Mutating an antibody Fv against a DUF2158 domain-containing protein

Target, a DUF2158 domain-containing protein from Gammaproteobacteria: MHIESIYIGLPVYHKDSASCMTMTVRQVLPTGHVVCAWIEHDGREIEKAFWPNELEPGALKFGGSIIG

Starting Fv: VH: QVQLVESGGGVVRPGRSLRLSCAASGFTDRVYWMNWVRQAPGKGLEWVAYINLGGNLEYYRDSVKGRFTISRDDSKNTLYLQMNSLRTEDTAVYYCARNERIPDDDDDPLYAMAVWGLGTTVTVSS VL: DIVMTQSPLSLSVTPGEPASISCRSSQSLLLSDGDNLLDWYLQKPGHSPQLLIYLASNRLSGVPDRFSGSGSGTEYTLKISRVEAEDVGVYYCMQSLELPLTFGQGTKLEIK

Backbone model:
Amino acid sequence: MHIESIYIGLPVYHKDSASCMTMTVRQVLPTGHVVCAWIEHDGREIEKAFWPNELEPGALKFGGSIIG
Amino acid sequence: QVQLVESGGGVVRPGRSLRLSCAASGFTDRVYWMNWVRQAPGKGLEWVAYINLGGNLEYYRDSVKGRFTISRDDSKNTLYLQMNSLRTEDTAVYYCARNERIPDDDDDPLYAMAVWGLGTTVTVSS
Amino acid sequence: DIVMTQSPLSLSVTPGEPASISCRSSQSLLLSDGDNLLDWYLQKPGHSPQLLIYLASNRLSGVPDRFSGSGSGTEYTLKISRVEAEDVGVYYCMQSLELPLTFGQGTKLEIK
Repeated sequence: MHIESIYIGLPVYHKDSASCMTMTVRQVLPTGHVVCAWIEHDGREIEKAFWPNELEPGALKFGGSIIG
Repeated sequence: QVQLVESGGGVVRPGRSLRLSCAASGFTDRVYWMNWVRQAPGKGLEWVAYINLGGNLEYYRDSVKGRFTISRDDSKNTLYLQMNSLRTEDTAVYYCARNERIPDDDDDPLYAMAVWGLGTTVTVSS
Repeated sequence: DIVMTQSPLSLSVTPGEPASISCRSSQSLLLSDGDNLLDWYLQKPGHSPQLLIYLASNRLSGVPDRFSGSGSGTEYTLKISRVEAEDVGVYYCMQSLELPLTFGQGTKLEIK
């Protein structure tokens, strides 16, 4: 994705992920890193940083639930 | 080459307002973050605020929150800082700075605060 | 707020000798992707700050290779292998992990 299309609360997935697991954007750092979060099956919340070019919008799959 | 030039500094009494401008000249790409950083006389650097592309996320240090407003006008390539209810502790040189994409960093769209203006001086004294 | 602490606050170096400046953060600057969100700036006398090092160890294009950055987590170092007269000024570290963005107090480098 382009960084200008990314904002807090946006659903995304990693473009190379076979599962296309949906994550939520939690933060966009001034370095360009995008911090994403998701819930594992055991209920743990996981956060990981990605670059914008690693991400695809999940909103296109789920009808555009885009709230900043 | 992008150049940043601040203006709007001056000498004012406490409680008054000033509006700083930061104009970009030269070729400019879309810039995601623009910042204000200040330096009190004889002191270190202090980040004041930044604003993202589109202007929908604004962040301020606690000591200026509610008094200062950062804004951008992309049609004029200009960053603003509206400073209300000025205090003597706001006395500083104010720099604008842009997070620029680092072109030598491979596939990753890395940004860093690589372009700084010349600064404009704000003096708040009674 | 993440507190950034530099040491020394001042140093005086003979031309051609090495210099080392430390920066410690009150919490880890290591991001989950392995990057350390720590930058180094130089402010020469009478000038605006200029970026030297980004993400702890990467030199900005045009910065001489006598400058190097290292460190991870809470401890970072800027080294100058052979100090030159043009290196005089105040050096700042800055973290970009969380808001507010914070700088160290600065380290003044002088030539003997």

Binder residues are marked HC (heavy chain) or LC (light chain) and numbered sequentially along each chain; unmarked residues belong to the target. The site centres on a strand-and-loop stretch from V28 to H33. On one flank, the heavy chain meets helical I3 and E4. Elsewhere, CDR-L1 reaches K48 and A49 on a strand, and CDR-H3 lies against W51, P52 and N53.

All structures and binding effects described here are computed predictions, not laboratory measurements. Each step mutates the working design, the best so far, and is compared with it.

1. What happens when HC P109A in CDR-H3 is paired with LC D33K in CDR-L1? Result: The variant ranks lower and is dropped. HC P109 rested against W51 and P52, while LC D33 hydrogen-bonded to H33 and touched A49. The variant cannot be placed reliably on the target, and either mutation could be responsible.

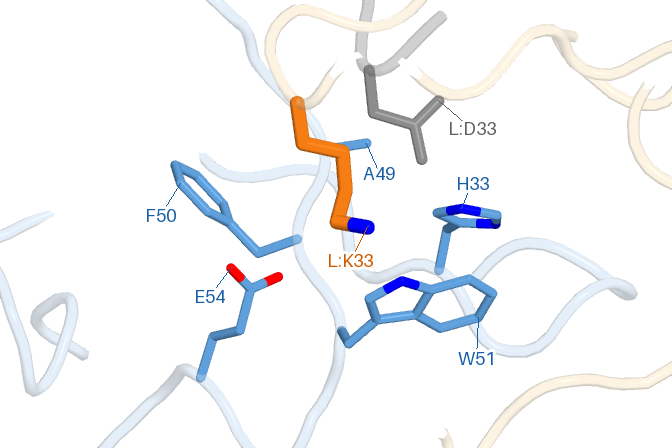
LC D33K near target H33, A49 and W51, with the old side chain gray, the new one orange and target residues blue. These views use one predicted model apiece and draw its polar contacts as dashes; the text goes by what most predictions agree on, which may be fewer bonds.

2. How does the design fare with HC D108F in CDR-H3 and LC D35G in CDR-L1? Result: Predicted binding is reduced, so neither is kept. Each aspartate touched and hydrogen-bonded to a target residue, HC D108 to W51 and LC D35 to H33. Neither replacement can form side-chain hydrogen bonds, but no dependable complex emerges to show whether that is the cause.

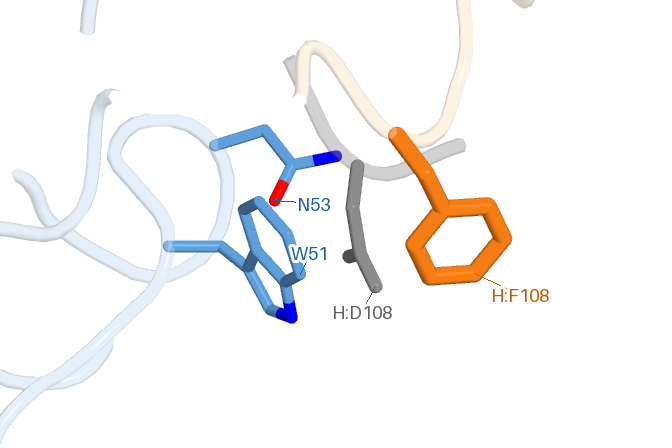
HC D108F beside target W51 and N53.

3. What does HC Y32G do in CDR-H1? Result: It gives a poorer predicted binder and is discarded. The tyrosine lay against I3 and E4; with glycine, the binding arrangement is uncertain. Removing the side chain may cost packing surface or make the loop too flexible.

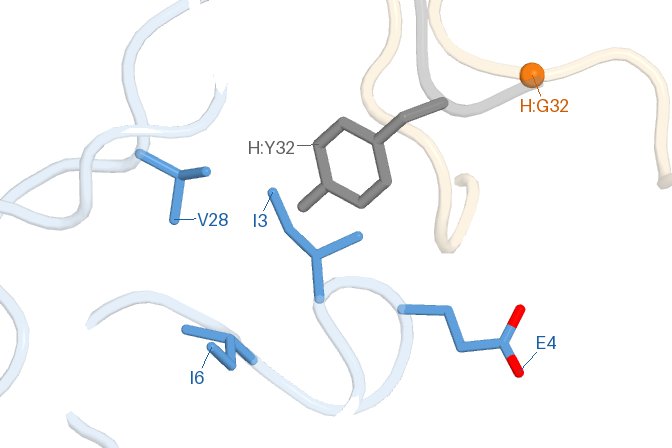
HC Y32G with target I3, E4, I6 and V28.

4. Where does LC L37Q, in CDR-L1, rank? Result: Lower, and leucine stays. It only grazed L29, T31 and H33, yet the glutamine variant has no convincing placement. Such faint contacts do not explain the loss.

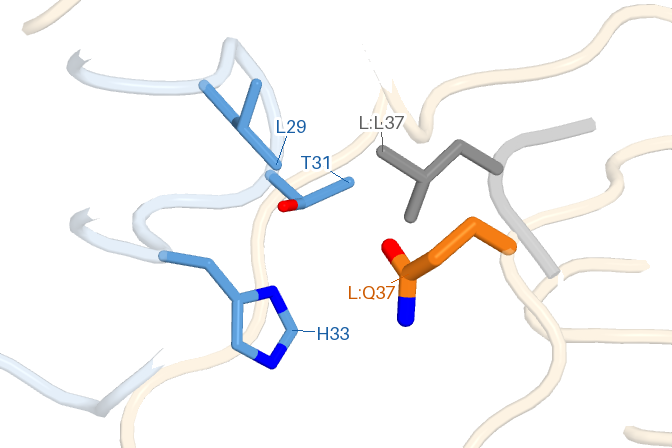
LC L37Q near target L29, T31 and H33.

5. What follows from combining HC R30S and HC W33F in CDR-H1? Result: Predicted binding is essentially unchanged, and the working design stands. Serine gives up the arginine's contact with E4. Phenylalanine keeps I3, V28 and P30 but loses L29 and G32. HC Y32 also parts from E4, and HC P109 from W51. A smaller aromatic ring seems able to supply the packing that matters here.

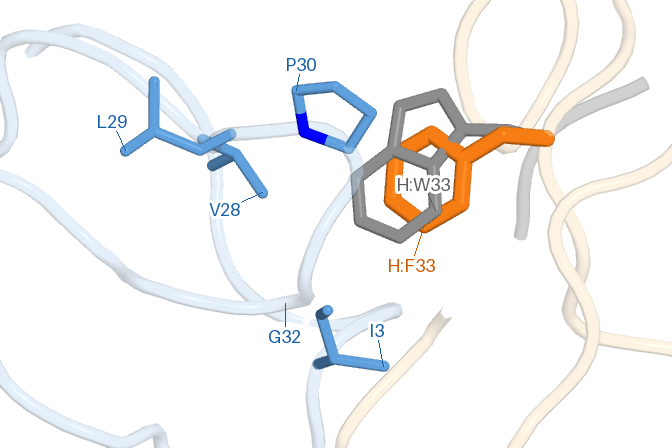
HC W33F among target I3, V28, L29, P30 and G32.

6. What is the effect of HC D108Y alone? Result: The variant ranks lower and is set aside. The aspartate that hydrogen-bonded to W51 is gone, and no trustworthy complex is predicted. Together with step 2, this suggests that a bulky aromatic ring fits this part of CDR-H3 poorly.

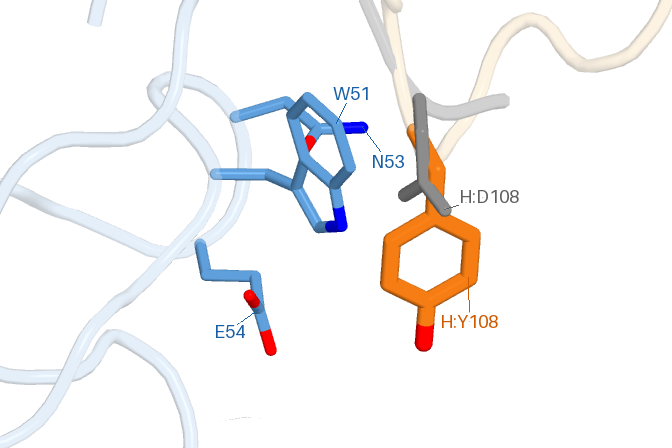
HC D108Y beside target W51, N53 and E54.

7. How do HC Y32W and LC L31R perform together? Result: They make a poorer predicted binder and are not retained. HC Y32 touched I3 and E4, and LC L31, in CDR-L1, nestled against L29, H33 and A49. The new contacts are uncertain. Tryptophan may be too large, or charged arginine may not suit the leucine's largely nonpolar patch.

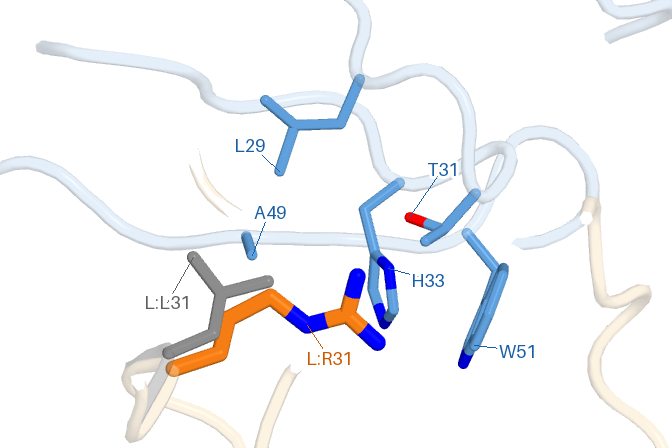
LC L31R, overlaid on the earlier design's pose, near target L29, H33 and A49.

8. What about HC Y32I? Result: It ranks about level, so tyrosine remains. Isoleucine holds I3 but not E4, and HC P109 loses W51. Set against glycine, this suggests that moderate hydrophobic bulk is enough, with no need for a ring.

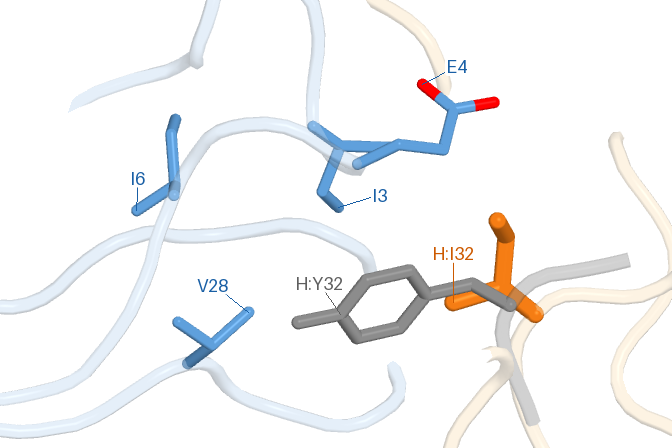
HC Y32I with target I3, E4, I6 and V28.

9. How does LC L37E compare with the working design? Result: Predicted binding is about the same, and the mutation is not adopted. Where leucine made only glancing contact, glutamate presses against L29 and T31 and hydrogen-bonds to T31 and H33. LC L101 also gains contact with P30. The cost of stripping water from a carboxylate may offset these additions.

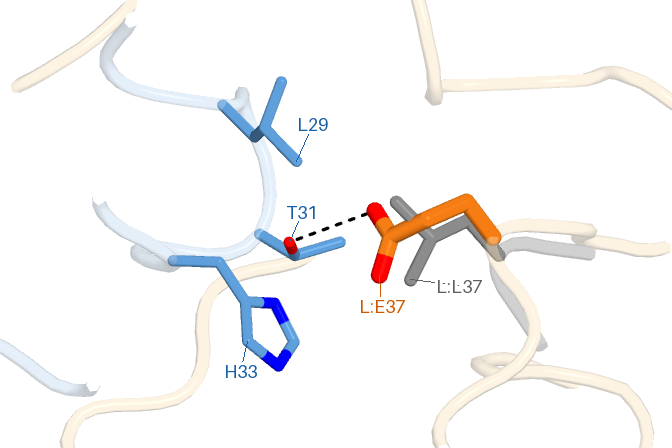
LC L37E near target L29, T31 and H33.

10. What do two tyrosines in CDR-L1, LC D33Y and LC L37Y, bring? Result: The pair ranks lower and is dropped. It replaces an aspartate bonded to H33 and a leucine at the edge of L29, T31 and H33. Two large rings might crowd this area, though no reliable arrangement is available to show it.

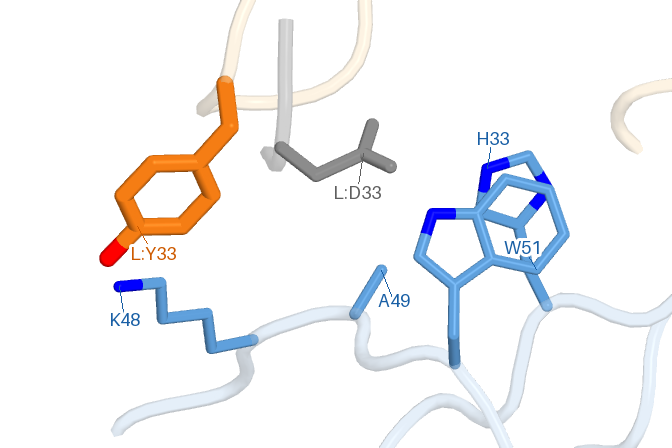
LC D33Y, overlaid on the earlier design's pose, with target H33, K48, A49 and W51.

11. What happens with HC P109Q? Result: Predicted binding is improved, and this becomes the working design. Proline sat against W51 and P52, whereas glutamine only brushes these, T31 and G32. HC Y32 also loses I3 and E4. The contacts do not account for the gain; releasing proline's backbone constraint might let CDR-H3 settle differently.

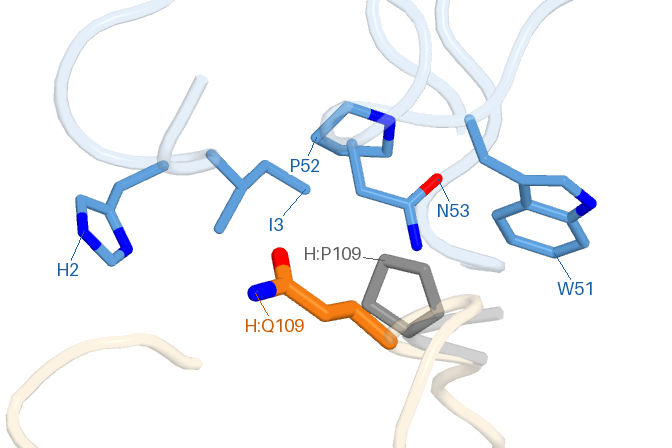
HC P109Q among target H2, I3, W51, P52 and N53.

12. How does the design respond to HC Y111R in CDR-H3 with LC D33L? Result: It ranks far lower, and both are rejected. HC Y111 lay against T31 and shared a backbone-to-backbone hydrogen bond with it, while LC D33 bonded to H33. No credible complex is obtained. Arginine may disturb the fit at T31, or leucine may be too nonpolar beside H33; the pair cannot distinguish these.

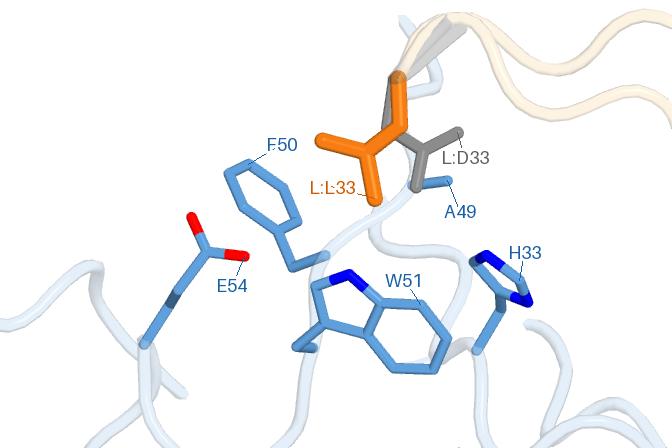
LC D33L near target H33, A49 and W51.

13. What comes of HC L110I in CDR-H3 plus LC S96D in CDR-L3? Result: This is a better predicted binder, and both carry forward. Isoleucine keeps the leucine's contact with W51 but releases T31. Aspartate sits against T31, where serine had only skimmed P30 and T31. The loops may share this surface more comfortably, although neither mutation can be credited alone.

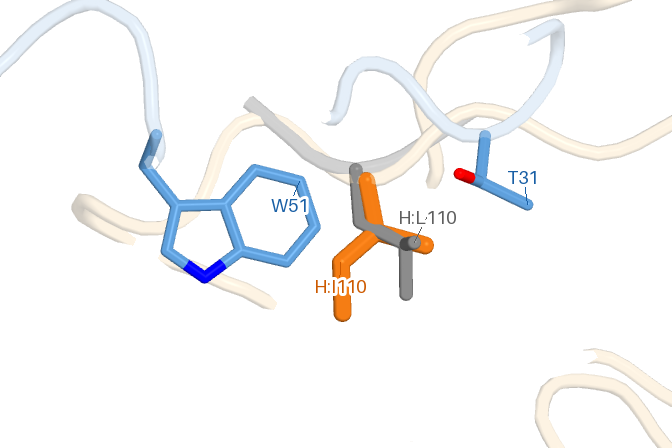
HC L110I beside target T31 and W51.

14. Where do HC Y50V in CDR-H2 and LC D35N leave the design? Result: Predicted binding is reduced, so the working design is retained. Valine does not maintain the tyrosine's contact with P30, and asparagine touches H33 without the aspartate's hydrogen bond. HC W33 loses I3, while HC Y32 gains V28. Poorer cover of P30 is one plausible cause, but it is not isolated.

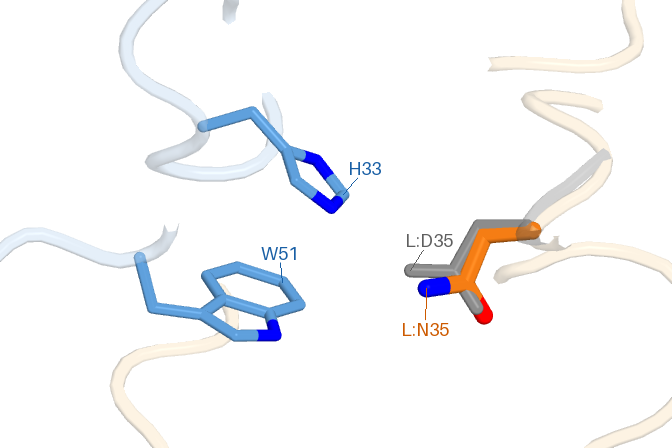
LC D35N beside target H33 and W51.

15. What is the outcome of LC D33N with LC L101Y in CDR-L3? Result: The variant ranks higher and becomes the working design. Asparagine trades the hydrogen bond to H33 for contact with A49, and tyrosine rests on P30, which leucine scarcely reached. New hydrogen bonds join the HC D106 backbone and HC D108 to N53, and HC Q109 to the M1 backbone, while LC D96 loses T31. Aromatic rings pack well against proline, which may contribute, but the gain belongs to the pair.

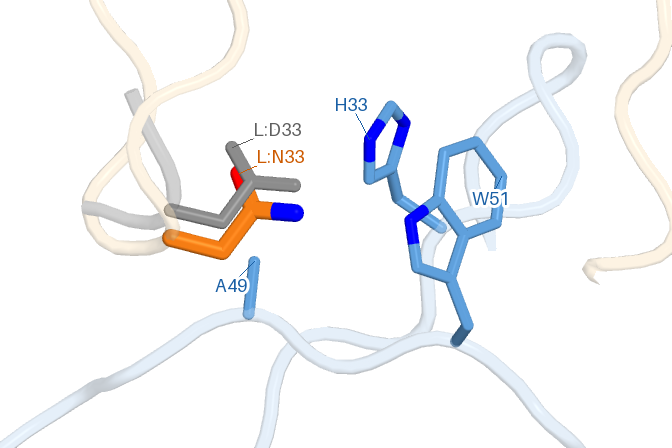
LC D33N near target H33, A49 and W51.

16. How do HC D108K and LC D35G affect the prediction? Result: Predicted binding is roughly unchanged, and neither is taken up. Lysine stays against W51 but lacks the hydrogen bond to N53, and glycine gives up both packing and bonding with H33. Neither aspartate appears essential in this background, although opposing effects could cancel.

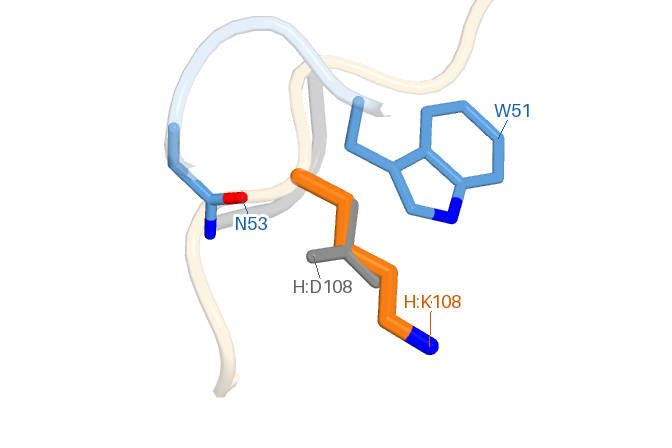
HC D108K beside target W51 and N53.

The best design overall comes from step 15 and carries HC P109Q, HC L110I, LC D33N, LC S96D and LC L101Y. It ranks far higher than the start, and its interface is predicted with moderate confidence.

Final Fv: VH: QVQLVESGGGVVRPGRSLRLSCAASGFTDRVYWMNWVRQAPGKGLEWVAYINLGGNLEYYRDSVKGRFTISRDDSKNTLYLQMNSLRTEDTAVYYCARNERIPDDDDDQIYAMAVWGLGTTVTVSS VL: DIVMTQSPLSLSVTPGEPASISCRSSQSLLLSNGDNLLDWYLQKPGHSPQLLIYLASNRLSGVPDRFSGSGSGTEYTLKISRVEAEDVGVYYCMQDLELPYTFGQGTKLEIK

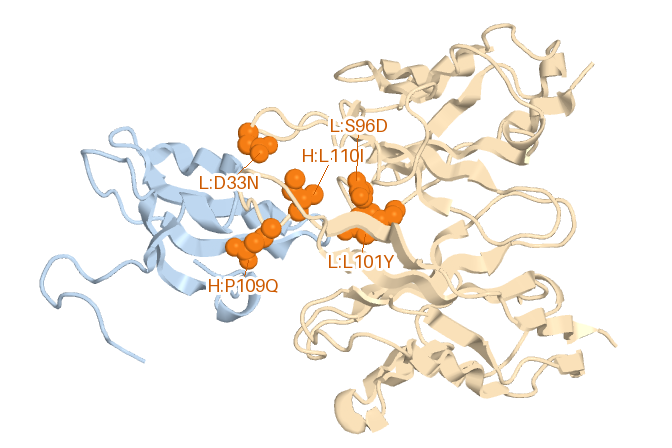
The whole final complex, with the target pale blue, the binder pale orange and side chains that differ from the start as orange spheres.

The predictions favor aromatic cover around target P30, supplied by HC W33, HC Y50 and LC Y101, with HC N99 hydrogen-bonding to the proline's backbone. Phenylalanine appears tolerable at HC 33. Alongside, HC Y111 lies against I3 and T31 and pairs with the T31 backbone, while nonpolar LC L31 covers L29, H33 and A49.

At target W51, the favored design uses aliphatic side chains, HC I110 and LC L55, together with HC D108. Polar groups surround this contact: HC 106 to 108 hydrogen-bond to N53, and glutamine, preferred over proline at HC 109, reaches the backbones of M1 and I3. Small polar residues appear to suit LC 32 and LC 33 beside A49.

The predictions argue against aromatic rings at HC 108, glycine at HC 32 and glutamine at LC 37. With less certainty, because these came in pairs, they also disfavor lysine, leucine or tyrosine at LC 33, arginine at LC 31 or HC 111, and valine at HC 50. Extra hydrogen bonds alone, as LC L37E shows, need not improve predicted binding.